# Reading substitutions in an antibody against a MafI family immunity protein

The target is a MafI family immunity protein from Propionibacteriales, possibly a single domain of it. Its binding site combines helical surface, including an acidic stretch, with neighbouring loops and a proline-rich tail. The binder is an antibody Fv.

Target sequence: MDLTSYEEIAGQLHGLLIRLDDRLPGKDITLIAEFIDANELGLALEQMADVLSEDEQPLAPDERADMLALVERMQMGNRVAGALRYCPPK

Starting design: VH: DVQLVESGGGLVQPGGSRKLSCAASGFTFSKYAMHWVRQAPEKGLEWVAYITKSGDYKYYADTVKGRFTISRDNPKNTLFLQMTSLRSEDTAMYYCARDINYRRSQPDYNVVWGAGTTVTVSS VL: DIQLTQSPASLAVSLGQRVTISCRASESVSLLSLSFLQWYQQKPGQPPKLLIYANSNLASGVPARFSGSGSGTDFSLNIHPVEEDDIAMYFCQQEFIEPHTFGGGTKLEIK

The two are predicted to dock like this:
Amino acid sequence: MDLTSYEEIAGQLHGLLIRLDDRLPGKDITLIAEFIDANELGLALEQMADVLSEDEQPLAPDERADMLALVERMQMGNRVAGALRYCPPK
Amino acid sequence: DVQLVESGGGLVQPGGSRKLSCAASGFTFSKYAMHWVRQAPEKGLEWVAYITKSGDYKYYADTVKGRFTISRDNPKNTLFLQMTSLRSEDTAMYYCARDINYRRSQPDYNVVWGAGTTVTVSS
Amino acid sequence: DIQLTQSPASLAVSLGQRVTISCRASESVSLLSLSFLQWYQQKPGQPPKLLIYANSNLASGVPARFSGSGSGTDFSLNIHPVEEDDIAMYFCQQEFIEPHTFGGGTKLEIK
């Protein structure tokens, strides 16, 4: 993955973090932002998905689609996508 | 040993009601979503209902919506299916099933089924 | 609702042969390359047993002679080599959208 792709994904993750801030605990927002800033983009998305899944937080169709597109783009496999299935529709 | 045991089946008249139970043991019940699936005699599988691990979200097949209610009692490790307005087409073996767990905290890539309990709706 | 159509409805093969069971969905059960399609085995008088989750992943304890493939609307379960223990009904199920519908089933016999 080239530098431009990393910057693009980081921007998308920051955007998601803002959109989801009412559904993520403050400690997780901080941790996810730290992962993004450290260029640990896979860990950031994984943390975001697993926290939302554990807390059964609802996702709107566009939020779900955007997260799943990042799972695919970063080749994160079926575990993270499977975890997002536990988020009810919004 | 992970085990699911259904009970509460039997013979019931059309229009009647029946509450099925599924007793869970050998795993942390409150960490798993659960399903009810049924199978009519000599027929295929039909998904009936799904309940999230917390019990806050419930989903139903159109064939049972409005007549069946899925619920769970996490402290007692028990899943339920309340059936009302029963019809002859509801005659089936009813299975409870423990969903796959994709969550990082307790990944488990298997589905565990009970042995089933039979509901027969007969005039 | 997403309809799943399995083919063939039944087949008989010799031990050691390859079996392919098809499952076709009325709508896509995939987002990009991520597919939410399971395969189950059911022996007479027993509850179903999960073989494959998310299209291509073996469930715990399932032998590698089982495999799943496909995407979008067209999926396959492969068994190679077929063993006597494989006499069963086979069902696909989608978990993409509620209701989590099953296919009609495929009966496998050994000749």

All structures and outcomes here are computed, and none has been tested in the laboratory. Numbering is sequential along each chain. Antibody residues are marked VH or VL, and unmarked residues belong to the target. Each candidate is compared with the parent sequence, the best design up to that point.

## VH K53L + R103S

Should we expect VH K53L + R103S to leave binding intact, or change it?

Prediction: Change it, for the better. In CDR-H2, VH L53 gives up lysine's salt bridge to target E54, keeps a backbone hydrogen bond to E56 and rests against Y86. In CDR-H3, VH R103 lies against S53, E54 and Y86 and pairs with E54 and E56, whereas serine only grazes R79. The lost charge pairs make the gain surprising, and this candidate cannot separate the substitutions. Both enter the parent sequence.

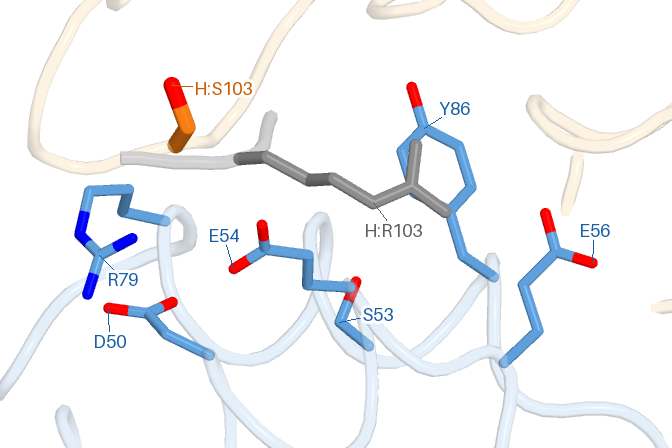
VH R103S near target S53, E54, E56 and Y86, with the old side chain gray, the new one orange and target residues blue. Each close-up shows one of several predicted models, with close polar atoms joined by dashes; only those that persist from model to model count as bonds in the text.

## VH L53K

Does VH L53K bind less well than the parent sequence?

Prediction: No, about as well. Lysine regains the E54 salt bridge but loses leucine's packing on Y86, apparently an even trade. This points to VH R103S as the source of the earlier gain. The parent keeps leucine.

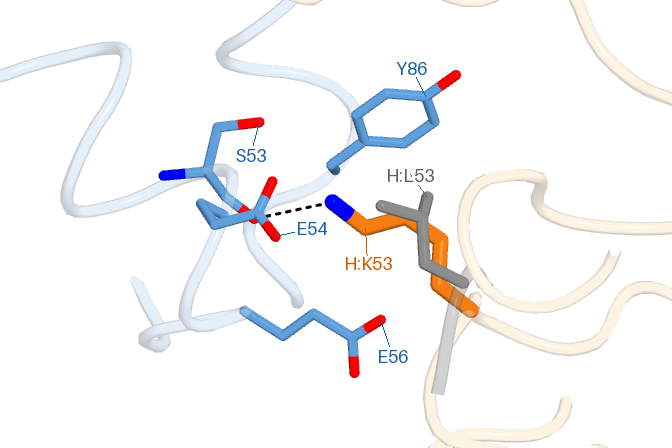
VH L53K beside target E54, E56 and Y86.

## VL L34M + F36I

Is VL L34M + F36I harmful or helpful to the complex?

Prediction: Neither; roughly neutral. In CDR-L1, methionine covers target L68 and V71 as leucine does, and isoleucine replaces phenylalanine against A81. This nonpolar patch seems to accept different hydrophobic shapes. Neither substitution is kept.

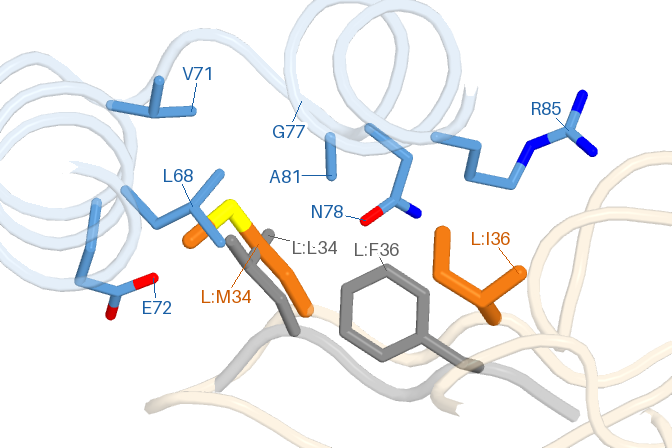
VL L34M + F36I near target L68, V71 and A81.

## VH Y57R + Y102R

Is binding lost with VH Y57R + Y102R?

Prediction: Yes, it declines sharply, and no reliable pose emerges. In the parent, VH Y57 lies on target E56 and P88, while VH Y102 covers N78, R79, G82 and A83. Flexible, charged arginines may be poor replacements for these rings, especially beside positive R79, but either could be responsible. Both tyrosines stay.

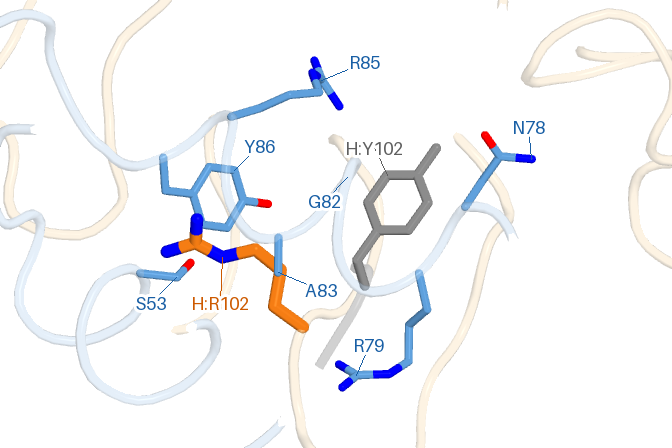
VH Y102R overlaid on the parent's pose, near target R79, G82 and A83.

## VH L53V + Y109I

How does VH L53V + Y109I affect the thermodynamic favourability of binding?

Prediction: It falls steeply, leaving the pose uncertain. Valine may lack the reach of leucine, which touches target Y86, or of lysine. VH Y109 hardly meets R79, but might support CDR-H3. The contacts cannot settle the cause, and the pair is dropped.

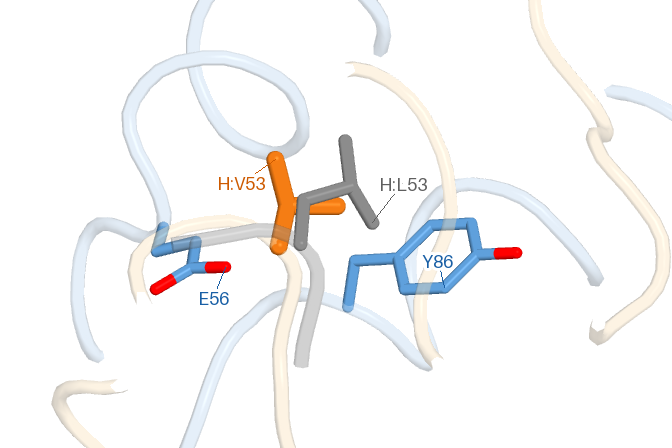
VH L53V with target E56 and Y86.

## VH Y50W + S54N

Should we expect VH Y50W + S54N to change binding?

Prediction: No, it stays intact. Tryptophan turns a glancing contact with target Y86 into packing. VH N54 keeps the backbone hydrogen bond to E56 but exchanges serine's side-chain bond for packing. These CDR-H2 changes may offset each other, and neither is kept.

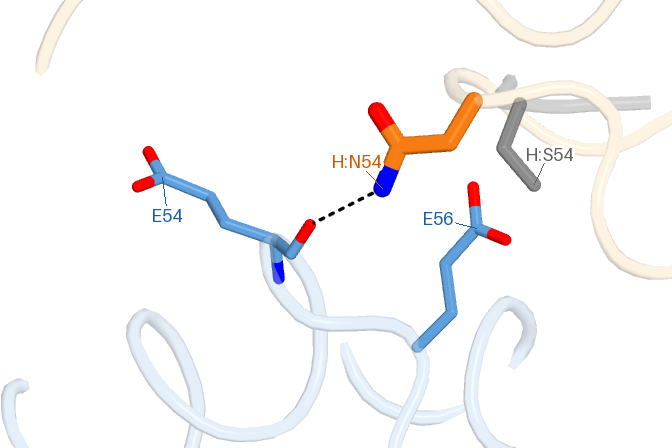
VH S54N near target E54 and E56.

## VH S103R

Does VH S103R bind less well than the parent sequence?

Prediction: Yes, far less well. Arginine again presses against target S53, E54 and Y86, this time without its salt bridges. A bulky, charged group may cost more to bury here than it repays, so more contact need not mean a better design. Serine stays.

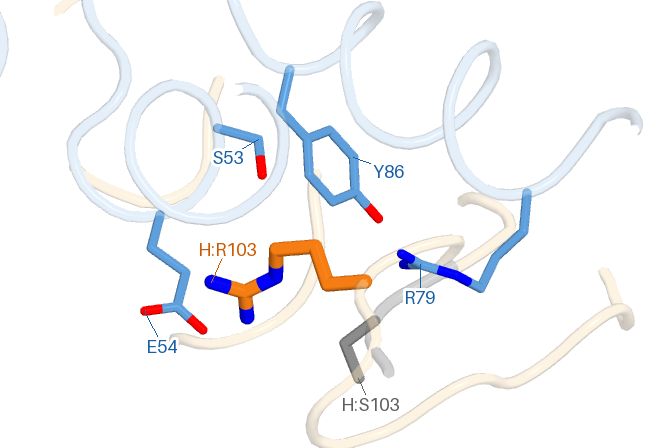
VH S103R among target S53, E54, R79 and Y86.

## VH H35D + D56K

Is VH H35D + D56K harmful or helpful?

Prediction: Very harmful, with no dependable pose. VH D56 sits near negative target E56, so lysine looks attractive on charge alone. VH H35 has no stable target contact, but this position usually faces the antibody's interior, where aspartate could be disruptive. That explanation is untested, and both substitutions are dropped.

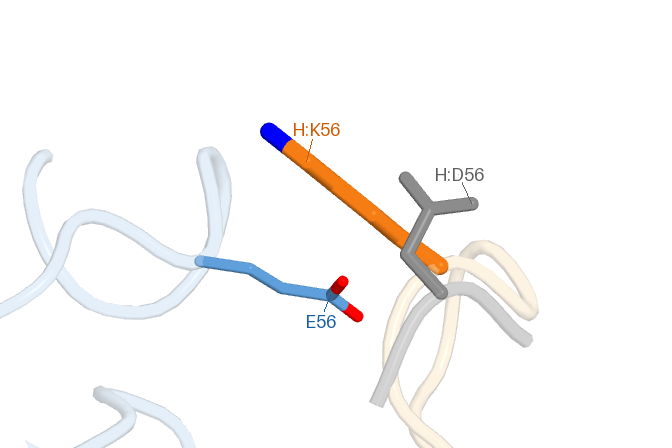
VH D56K beside target E56.

## VH A33I + L53K

Is binding lost with VH A33I + L53K?

Prediction: No, it is gained. In CDR-H1, VH I33 packs against target Y86 as alanine does and adds a backbone hydrogen bond to it. VH K53 pairs with E54 and also lies against E56 and Y86. Since lysine alone is neutral, the larger hydrophobic isoleucine probably supplies the gain, alone or in cooperation with it. Both join the parent sequence.

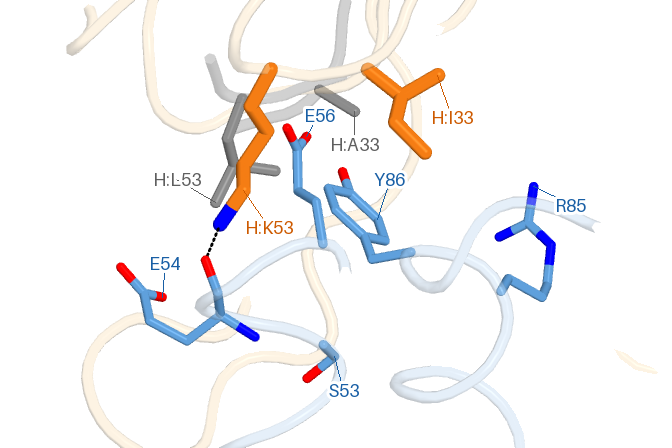
VH A33I + L53K near target E54, E56 and Y86.

## VH T52F

How does VH T52F affect the favourability of binding?

Prediction: It goes up. Threonine only brushes target E56, whereas phenylalanine extends from CDR-H2 across E56, Y86, C87, P88 and P89. Aromatic rings pack well on prolines, which plausibly explains the gain despite a lost hydrogen bond between VL N57 and N78. The parent sequence takes VH F52.

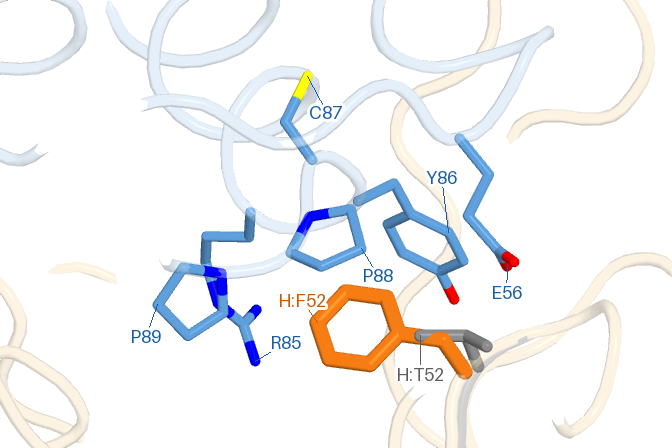
VH T52F with target E56, Y86, C87, P88 and P89.

## VH K31W + VL S33N

Should we expect VH K31W + VL S33N to alter binding?

Prediction: No, it remains intact. Tryptophan forfeits the VH K31 salt bridge to target E54 and scarcely reaches Y86. VL N33 preserves serine's hydrogen bond to E72 and adds packing there. The salt bridge appears dispensable, though compensation is possible. The parent is unchanged.

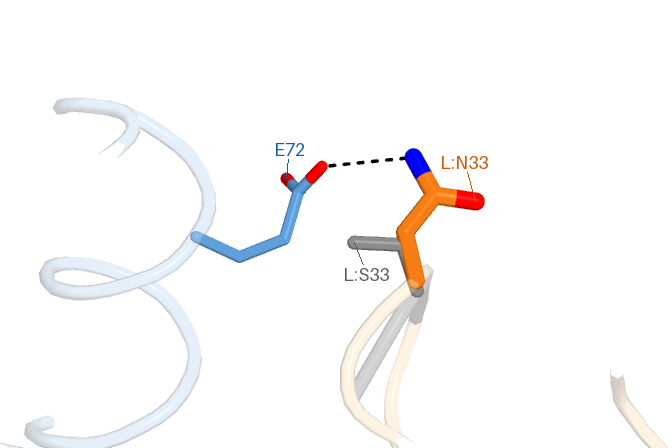
VL S33N beside target E72.

## VH D99A + Y102W

Does VH D99A + Y102W bind less well than the parent sequence?

Prediction: No, about equally well. Alanine removes the VH D99 salt bridge to target R85. Tryptophan retains tyrosine's backbone hydrogen bond to R79 and its packing on R79, G82 and A83, while spreading to N78 and Y86. A larger ring seems to fit this helix surface, but the pair is not adopted.

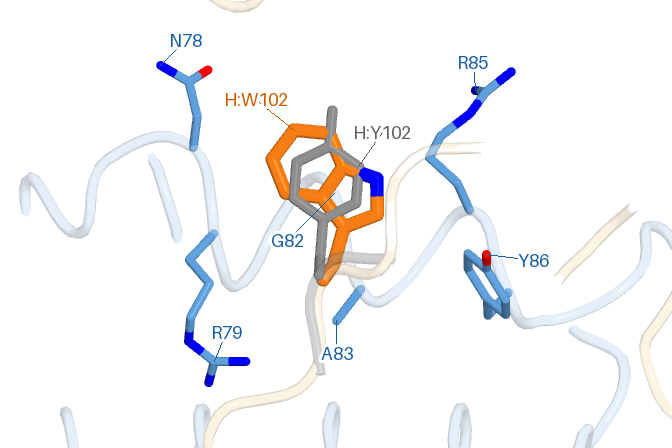
VH Y102W over target N78, R79, G82, A83 and Y86.

## VL L34I

Is VL L34I harmful or helpful?

Prediction: Neither. Isoleucine holds on to target L68 and A81 but loses V71. As with methionine, hydrophobic character seems to matter more than exact shape. Leucine stays.

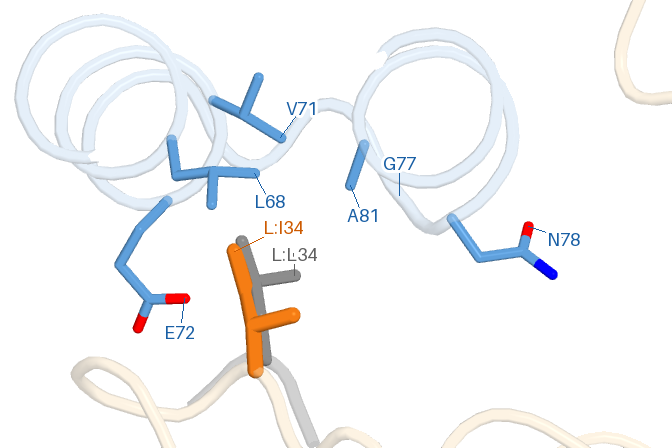
VL L34I near target L68, V71 and A81.

## VL S33G

Is binding lost with VL S33G?

Prediction: No, it is preserved. Glycine cannot make serine's side-chain hydrogen bond to target E72, and the VH D99 salt bridge to R85 also disappears. Water may readily replace such polar partners. The parent keeps serine.

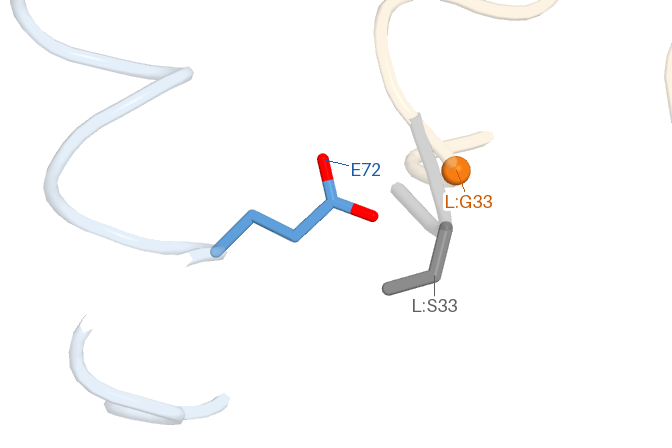
VL S33G beside target E72.

## VH K31L + D99A

How does VH K31L + D99A affect the favourability of binding?

Prediction: It is essentially unaffected. The salt bridges from these positions to target E54 and R85 vanish, and both new side chains only skim Y86. VH R104 now pairs with E54, perhaps compensating. Neither original charge looks essential, though the parent retains both.

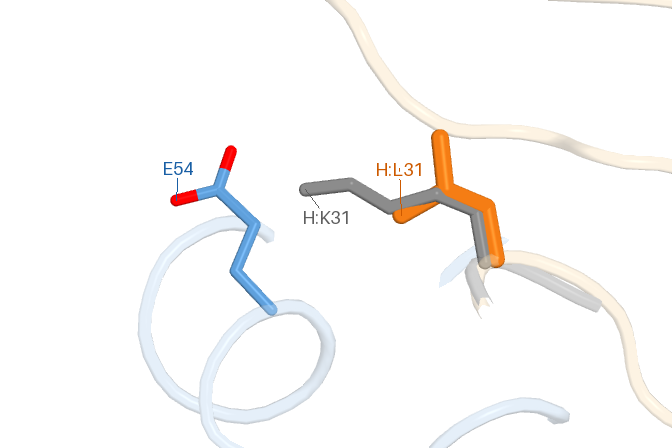
VH K31L near target E54.

## VH N101M + VL L32A

Should we expect VH N101M + VL L32A to leave binding intact?

Prediction: Yes, intact. In CDR-H3, methionine packs on target Y86, which asparagine hardly touches. In CDR-L1, alanine keeps leucine's contact with E72 but no longer reaches A69. The added and lost packing may cancel, and neither substitution is kept.

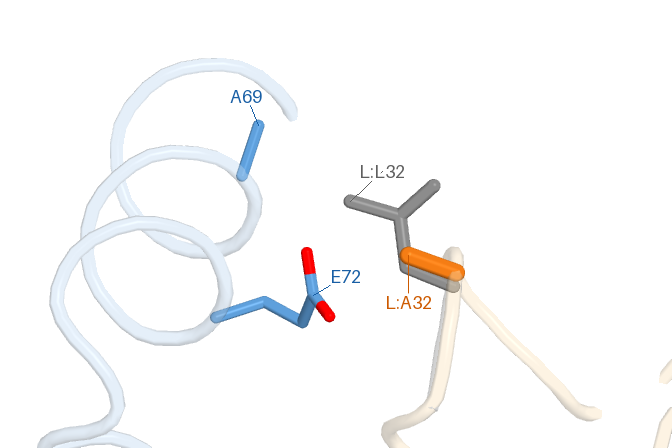
VL L32A near target A69 and E72.

## VH Y32F + VL L32F

Does VH Y32F + VL L32F bind less well than the parent sequence?

Prediction: No, just about as well. VH position 32 remains at the fringe of target Y86 without its hydroxyl. VL F32 covers A69 and E72 as leucine does, so its extra bulk finds no new partner. The parent stands.

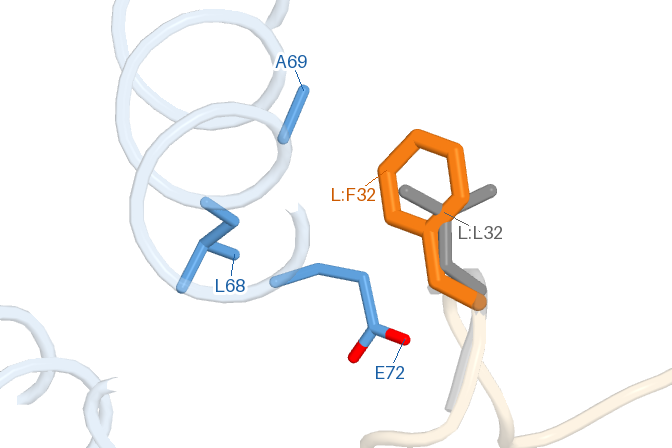
VL L32F with target L68, A69 and E72.

## VH F52I

Is VH F52I harmful or helpful?

Prediction: Harmful. Isoleucine still meets target E56 and P88 but loses Y86, C87 and P89, and VH Y59 loses its hydrogen bond to the P89 backbone. Hydrophobicity alone seems insufficient here: the broad ring spans a surface that threonine and isoleucine cannot. Phenylalanine stays.

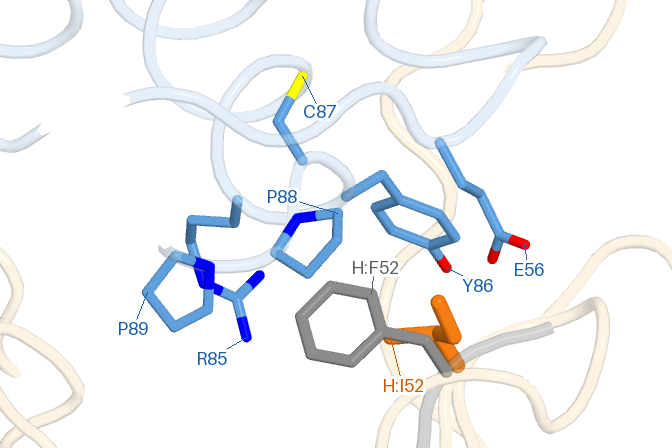
VH F52I with target E56, Y86, C87, P88 and P89.

## What the predictions favour

The best design carries VH A33I + T52F + R103S, with VH K53 restored and VL unchanged. It is predicted to bind far better than the starting design, and its interface is modelled with confidence.

Final design: VH: DVQLVESGGGLVQPGGSRKLSCAASGFTFSKYIMHWVRQAPEKGLEWVAYIFKSGDYKYYADTVKGRFTISRDNPKNTLFLQMTSLRSEDTAMYYCARDINYSRSQPDYNVVWGAGTTVTVSS VL: DIQLTQSPASLAVSLGQRVTISCRASESVSLLSLSFLQWYQQKPGQPPKLLIYANSNLASGVPARFSGSGSGTDFSLNIHPVEEDDIAMYFCQQEFIEPHTFGGGTKLEIK

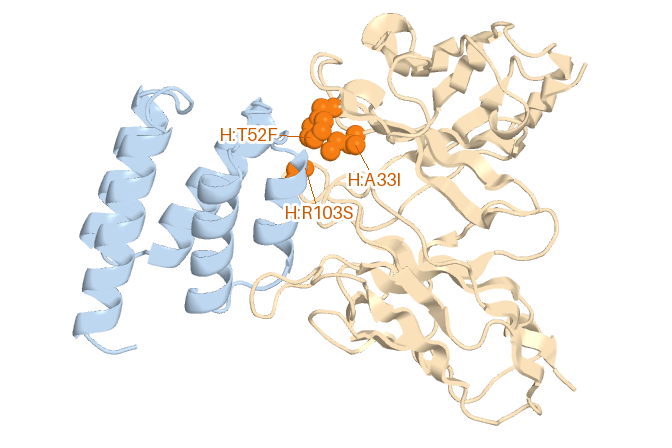
The final complex, with the target pale blue, the binder pale orange and side chains that differ from the start as orange spheres.

The predictions favour close packing around target Y86 and the proline-rich tail: an aromatic ring at VH 52, isoleucine at VH 33 alongside VH K53, and a small residue such as serine at VH 103. Every retained design also has VH Y57 and Y59 by the tail, VH Y102 on the R79–A83 surface, and VH R104 facing the acidic helix around D50, although these are not tested singly.

On the light chain, hydrophobic residues at VL 34 and 36 suit the L68, V71 and A81 patch, with latitude in shape. VL 32 and 33 appear permissive, as do the charges at VH 31 and 99.

The predictions argue against arginine at VH 103 and smaller side chains at VH 52. They also disfavour the combinations VH Y57R + Y102R, L53V + Y109I and H35D + D56K, without showing which member is at fault. Overall, this target appears to reward a well-fitted surface more than additional salt bridges.